Fitting a nanobody to a charged helical surface

A surface crowded with charges and amides is hard to bind, because water already satisfies those groups and a binder must replace whatever water it displaces. That was the problem at this largely helical site on a WXG100 family type VII secretion target from Streptomyces. All structures and outcomes here were computed predictions, never checked by experiment.

Target sequence: MGKLTQQEEDATRKGINALEQAFAGVQRSRQELENTKNNVGMGGDVGRNYIGLLDKWDDQAEIISKNLREMINELNNTLQQSGLTRGSANDAVNTAYHKSESIFNALAG

Starting nanobody: QVQLVESGGALVQPGGSLRLSCAASGFTVSNYGMRWYRQAPGKEREWVAGMYGKKGVPSYEDSVKGRFTISRDDARNTVYLQMNSLKPEDTAVYYCNVFIGEKYWGQGTQVTVSS

Predicted complex (target, then binder):
């Protein structure tokens, strides 16, 4: 049930790479907005309320980031199961999988 | 390693006051936005107040404005939340938070406002 054709494995790897780039982009945007919040001069209550709204926005961005991470993890698990099913020839695939997960964890951290 | 430790939660009477502390380590609090959130039983965690930038610019959720004061002691690397005129609806676990590539949370401290 978790077995993939070669074409499906290749498409899965490309999908993982695209999702990792999307996740990194979201995290970069959150960091840039965070930097903006820390550099905004305050002109009374309007400025302070604007910062609060941006923090509420980031609560939603956190949900999106978590969902992207879960999608990447599920696809990596599918790729790993396909590699284990194919036997000894899959050492390079398993190495690439673990490298991708390590990169994801570094970006998430 | 980024760590946040909240303290100061207690049982207080309505109208009372309480000061929460958030001791931070692994980063300098004045370089980041520091925030307080709270979560009442059965409810989503909600933003309460934040302090941003080197100047320490405060911002508050409307329901606590005028009653709560966020402050920062840069020498102790600690953020505070002074809570005055406490109401039963302020009952919650209070968390401090920082974003450094991702959100980091403390363990929380329980505030209970009850007769």
């Amino acid at each position: 049930m978790g077995k993939l054709t070669q074409q499906e494995e290749d498409a899965t790897r490309k999908g993982i790479n695209a999702l990792e780039q999307a996740f990194a982009g979201v995290q970069r945007s959150r960091q840039e907005l965070e930097n903006t919040k820390n550099n905004v001069g305050m002109g009374g209550d309007v400025g302070r309320n604007y910062i609060g709204l941006l923090d509420k926005w980031d609560d939603q961005a956190e949900i999106i980031s978590k969902n992207l991470r879960e999608m990447i993890n599920e696809l990596n698990n599918t790729l790993q199961q396909s590699g284990l099913t194919r036997g000894s020839a899959n050492d390079a695939v398993n190495t690439a999988y673990h490298k991708s997960e390590s990169i994801f964890n570094a970006l998430a951290g | 390693q980024v760590q946040l430790v909240e303290s100061g939660g207690a049982l207080v009477q309505p109208g009372g006051s309480l000061r929460l502390s958030c001791a931070a380590s692994g980063f300098t609090v004045s370089n980041y936005g520091m925030r307080w959130y709270r979560q009442a039983p059965g409810k989503e965690r909600e933003w309460v107040a934040g302090m941003y930038g080197k100047k320490g610019v405060p911002s508050y959720e409307d329901s606590v404005k005028g009653r709560f004061t966020i402050s920062r002691d840069d020498a102790r690397n600690t953020v505070y939340l002074q809570m005055n005129s406490l109401k039963p609806e302020d009952t919650a676990v209070y968390y401090c938070n920082v974003f450094i590539g991702e959100k980091y949370w403390g363990q929380g401290t329980q505030v209970t406002v009850s007769s």

Residues were numbered sequentially along each chain, not by an antibody scheme. The nanobody met the target with its three binding loops, CDR1 to CDR3, and part of its framework. Each mutant was made from and compared with the baseline, the best design so far.

The first mutant combined G33E, F99Y, E102T and K103H. In the binder, Gly33 had hydrogen-bonded to target Asn38, Phe99 had rested against target Arg30, Gln31 and Glu34, Glu102 had been peripheral, and Lys103 had formed salt bridges with target Asp58 and Asp59. With these mutations present, the binder's predicted hold loosened greatly. No reliable pose emerged, and no single mutation could be blamed.

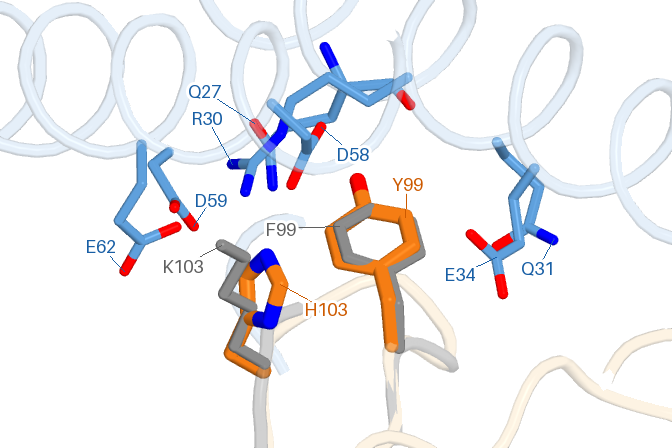
K103H and F99Y are overlaid on the baseline pose near target Arg30, Glu34 and Asp58, with old side chains gray, new ones orange and target residues blue. These views use one predicted model apiece and draw its polar contacts as dashes; some don't hold up in repeat predictions, and the text doesn't count them.

Next came Y52I, I100Y, E102Y and K103Y. The binder's Tyr52, in CDR2, had lain against target Lys37, Ile51 and Asp55, while its Ile100 and Glu102 grazed the surface and its Lys103 paired with the aspartates. When these mutations were made, modelled recognition deteriorated sharply. The placement was uncertain, but losing both a ring and a positive charge was a plausible cause.

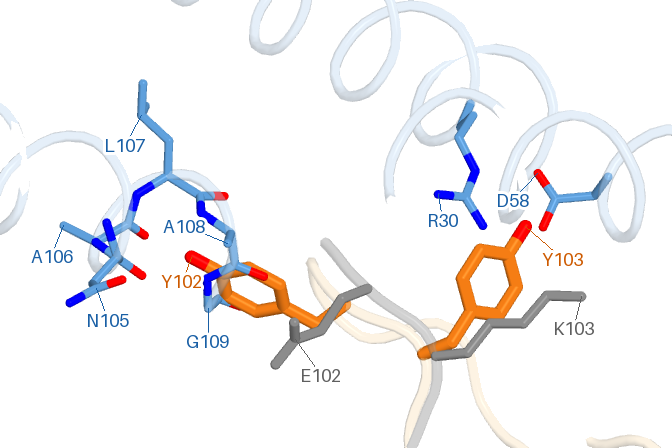
K103Y and E102Y are overlaid on the baseline pose near target Arg30, Asp58 and Ala108.

R35Y replaced a CDR1 arginine that had bridged target Glu34 and Asp55, close to target Lys37. Given R35Y, the mutant was expected to fall short of the baseline in binding. It had no dependable pose, perhaps because a neutral ring cannot offset two carboxylates.

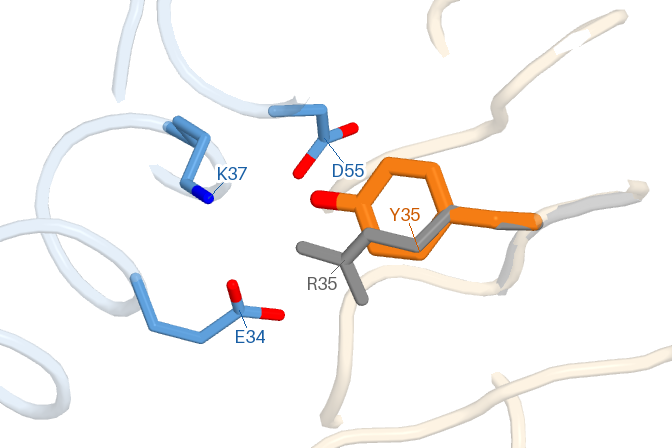
R35Y is overlaid on the baseline pose beside target Glu34, Lys37 and Asp55.

R35L swapped the same bridging arginine for leucine. With leucine present, the predicted hold loosened greatly. New contacts could not be assigned, but a hydrocarbon would presumably shield the target's acids from water while offering them no partner.

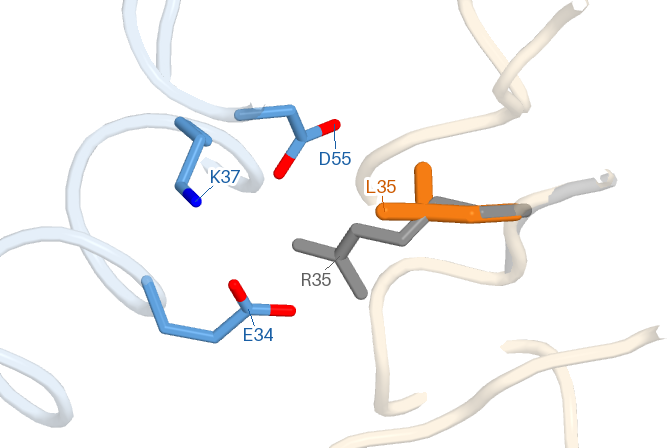
R35L is overlaid on the baseline pose beside target Glu34, Lys37 and Asp55.

F99L changed the CDR3 ring that had covered target Arg30, Gln31 and Glu34. Once it was made, computed recognition deteriorated, and the pose became unclear. Long polar side chains have nonpolar stems, and leucine may have fitted these less well than a flat phenyl ring.

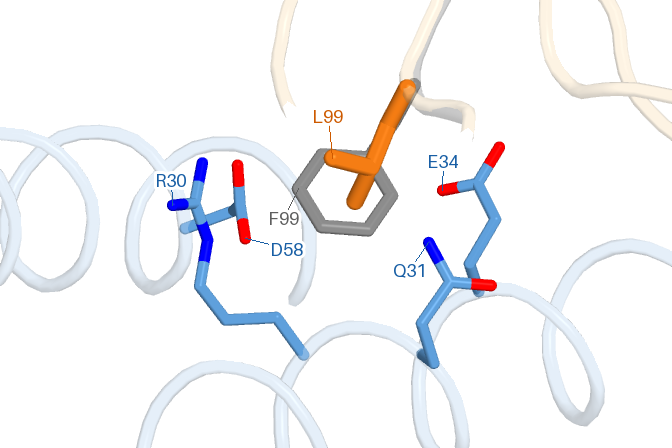
F99L is shown with target Arg30, Gln31, Glu34 and Asp58.

R35K, G53F, S59Y and K103L came together. The binder's Arg35 and Lys103 had supplied salt bridges, its Gly53 backbone had bonded to target Asn38, and its Ser59 had touched target Ile51 and the Arg48 backbone. Given this set, the mutant was expected to fall far short of the baseline. With no trustworthy pose, added bulk and lost charge both remained possible causes.

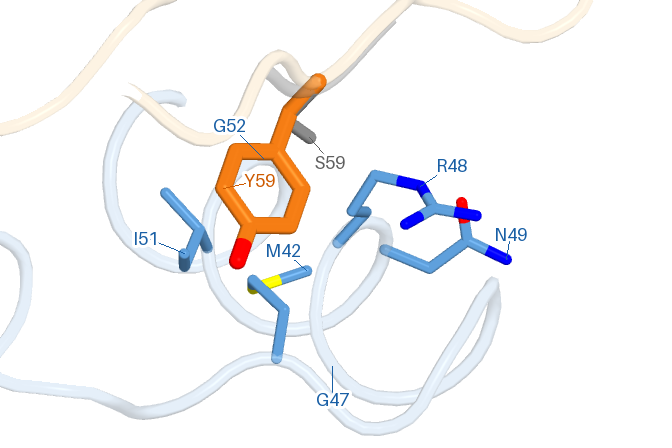
S59Y is overlaid on the baseline pose near target Arg48, Asn49 and Ile51.

G33P altered the CDR1 glycine whose backbone had hydrogen-bonded to target Asn38. With proline present, the modelled hold loosened, and no clear pose remained. Proline restricts the backbone and lacks an amide hydrogen, so it may have disturbed a close approach that glycine allowed.

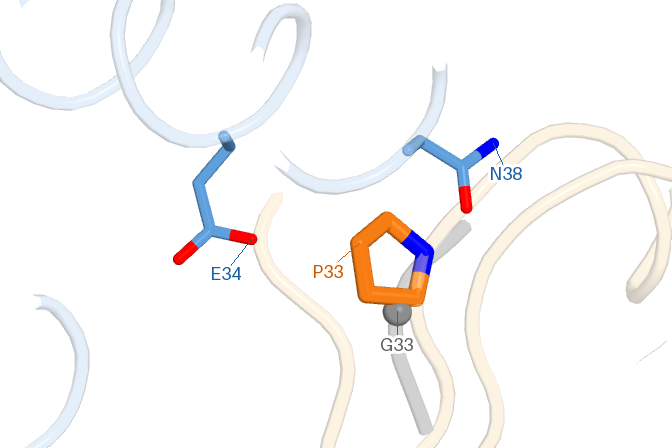
G33P is shown with target Glu34 and Asn38.

E102I replaced a CDR3 glutamate that had only brushed target Gln27, Arg69 and Ala108. After this mutation, predicted recognition continued essentially unaltered, and the baseline kept its glutamate. The isoleucine found no lasting contact, suggesting that this position contributed little.

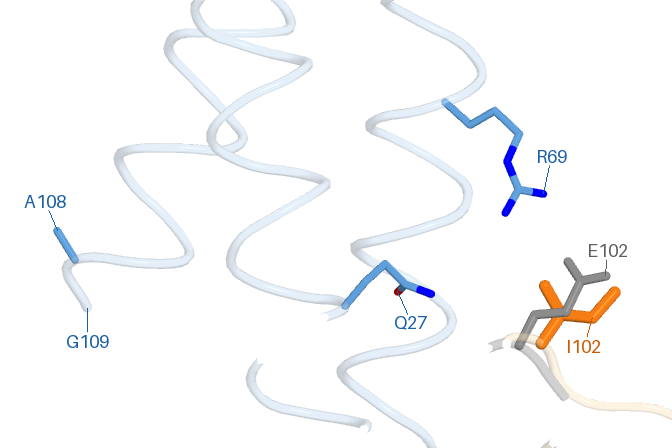
E102I is shown with target Gln27, Arg69 and Ala108.

K103R exchanged the CDR3 lysine that had paired with target Asp58 and Asp59, near target Arg30. Given K103R, the mutant was expected to surpass the baseline in binding, and it became the new baseline. Arginine kept the salt bridges, added a hydrogen bond to the target's Asp58 backbone and reached target Glu62. Its longer side chain and broad guanidinium group probably suited this acidic patch better.

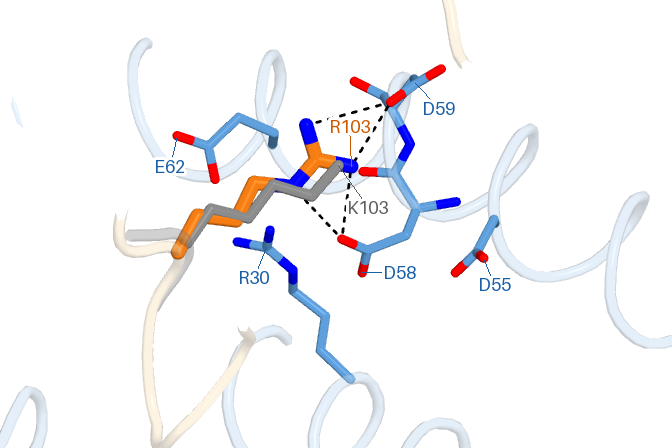
K103R is shown with target Arg30, Asp58, Asp59 and Glu62.

Y32Q changed a CDR1 tyrosine that had scarcely reached target Asn38. With glutamine present, the predicted hold tightened, and Y32Q joined K103R in the baseline. The new side chain was just as marginal, so the contacts did not explain the gain.

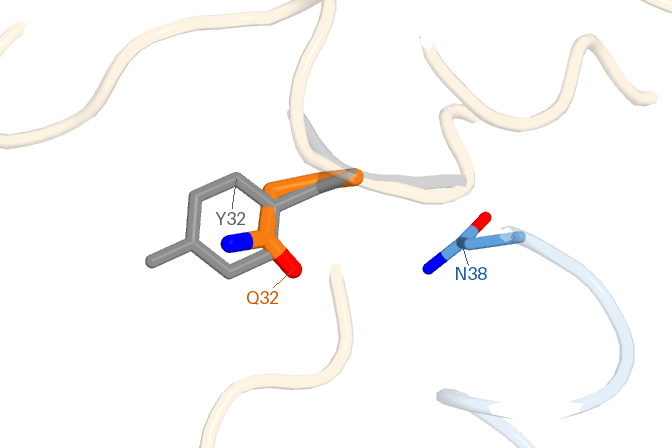
Y32Q is shown with target Asn38.

G33N returned to the glycine bonded to target Asn38. When it was made, modelled recognition deteriorated. The asparagine hydrogen-bonded to target Glu34 instead, while the binder's framework lost the hydrogen bonds from Tyr37 to target Asp59 and from Trp47 to target Asp55. Making room for a side chain apparently cost contacts elsewhere.

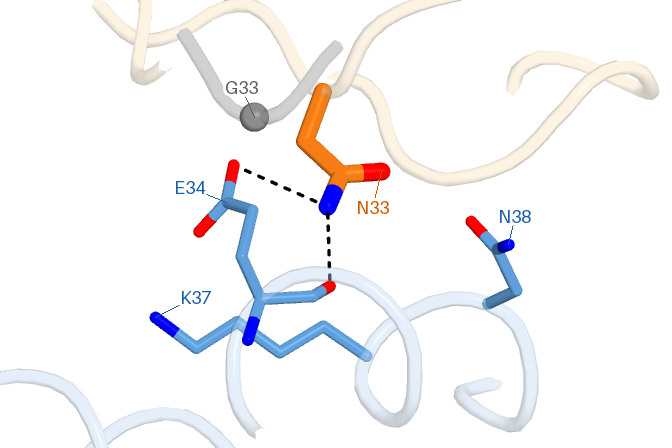
G33N is shown with target Glu34, Lys37 and Asn38.

Y52D replaced the tyrosine that had lain across target Lys37, Ile51 and Asp55 and hydrogen-bonded to the last. Given Y52D, the mutant was expected to bind far less well than the baseline. The pose shifted, leaving the new aspartate just grazing target Asn38. Despite some new contacts elsewhere, binder Arg35 lost target Asp55, and binder Gly33 lost its bond to target Asn38. Removing the ring and putting an acid near another acid probably both hurt.

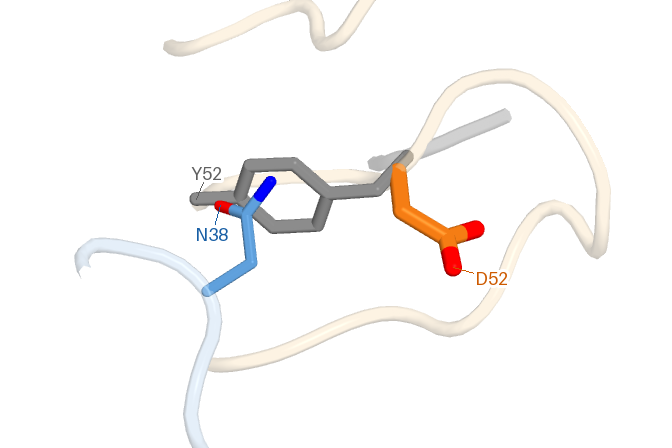
Y52D is shown near target Asn38, with the old binder laid onto the new pose.

Another mutant combined R35K, Y52H, P58T and G101W. In the binder, Arg35 and Tyr52 had converged on target Asp55, Pro58 had skimmed target Arg48, and the Gly101 backbone had bonded to target Gln27 and Gln31. With all four present, the computed hold tightened, and all were carried forward.

The binder's Lys35 kept the salt bridge to target Glu34 but only leaned on Asp55. Its His52 preserved the tyrosine's contacts and added a hydrogen bond to target Asn38, while its Trp101 kept the backbone bonds and covered target Gln27, Arg28 and Gln31. In CDR2, Lys55 and Val57 gained contact with target Gly41 and Ile51, respectively, and Gly53 lost its hydrogen bond. The extra packing may have helped, but no mutation could be credited alone.

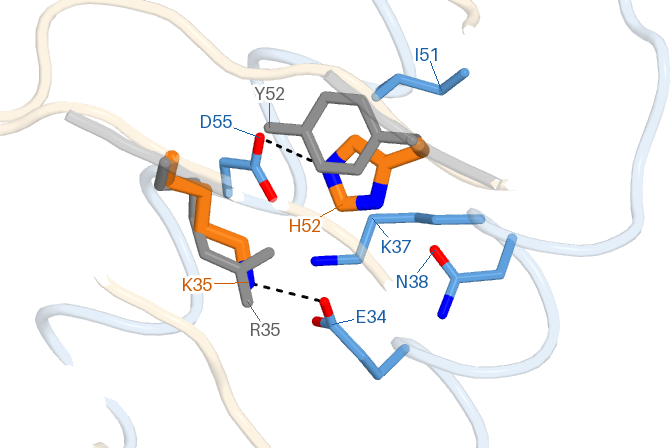
Y52H and R35K are shown with target Glu34, Lys37, Asn38, Ile51 and Asp55.

G33S, H52R, G53S and F99Y followed. The binder's Gly33 and His52 had bonded to target Asn38, its Gly53 had sat at that residue's edge, and its Phe99 had covered target Arg30, Gln31 and Glu34. Once these mutations were made, predicted recognition deteriorated severely. No pose was reliable, so crowding around target Asn38 was only one possible explanation.

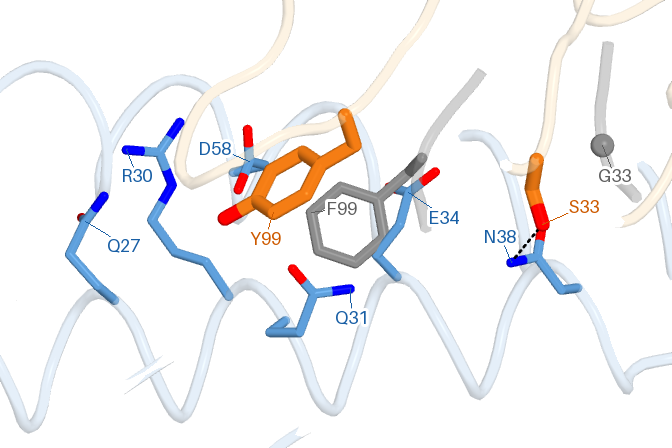
F99Y and G33S are shown with target Arg30, Gln31, Glu34 and Asn38.

F99Y alone added a hydroxyl to the ring resting on target Arg30, Gln31 and Glu34. Given F99Y, the mutant was expected to fall short of the baseline. Tyrosine kept those contacts and binder Arg103 settled against target Asp59, but binder Trp101 and Lys55 lost their packing against target Gln27 and Gly41, respectively. Accommodating the hydroxyl may have nudged the loops.

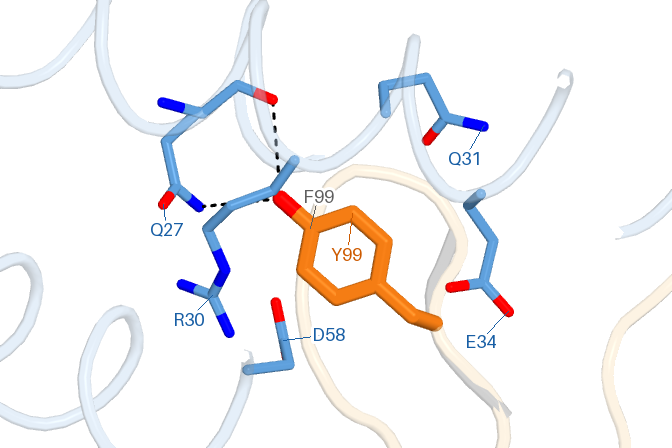
F99Y is shown with target Gln27, Arg30, Gln31 and Glu34.

F99K put a flexible, charged chain in place of that same ring. With lysine present, the predicted hold loosened. It hydrogen-bonded to target Gln31 and touched Glu34 and Asp58, but lay close to the target's positive Arg30. Binder Trp101 lost target Gln27, and binder Arg103 no longer pressed against target Asp58. Repulsion and disturbed packing likely outweighed the new bond.

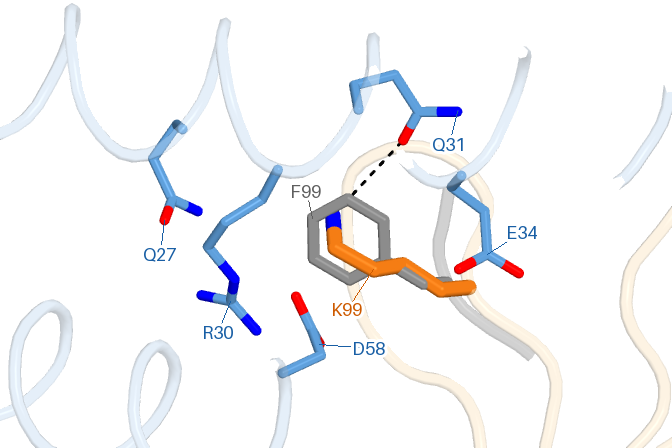
F99K is shown with target Arg30, Gln31, Glu34 and Asp58.

The best design overall carried Y32Q, R35K, Y52H, P58T, G101W and K103R. It was predicted to bind far better than the starting nanobody, with a confidently modelled interface.

Final nanobody: QVQLVESGGALVQPGGSLRLSCAASGFTVSNQGMKWYRQAPGKEREWVAGMHGKKGVTSYEDSVKGRFTISRDDARNTVYLQMNSLKPEDTAVYYCNVFIWERYWGQGTQVTVSS

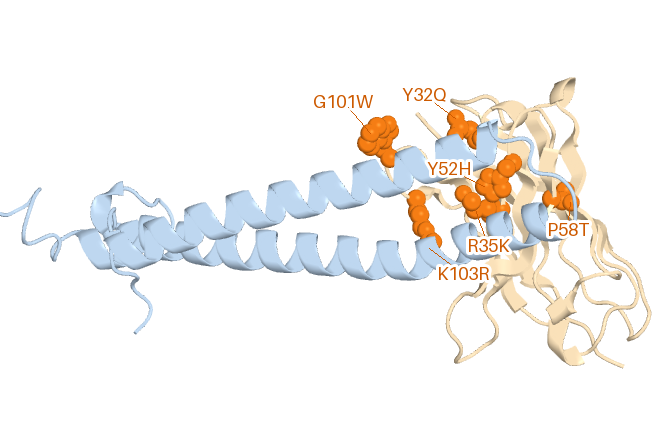
The final complex is shown with the target pale blue, the binder pale orange and side chains that differ from the start as orange spheres.

The predictions favored positive charges facing the target's acids: arginine at binder position 103 for target Asp58 and Asp59, and arginine or lysine at 35 for target Glu34, although lysine was tried only in combinations. They also favored rings across the polar surface: phenylalanine at binder position 99, tyrosine or histidine at 52, and possibly tryptophan at 101. Glycine was preferred at binder position 33, against target Asn38, and glutamine beat tyrosine at 32 for no visible reason. Framework Tyr37 and Trp47 supported the interface at target Asp59 and Asp55.

The predictions disfavored neutral residues at binder position 35, an acid at 52, and every replacement tried at 33 and 99, even the addition of one hydroxyl. On this surface, a new hydrogen bond was not enough when neighboring contacts were lost in making it.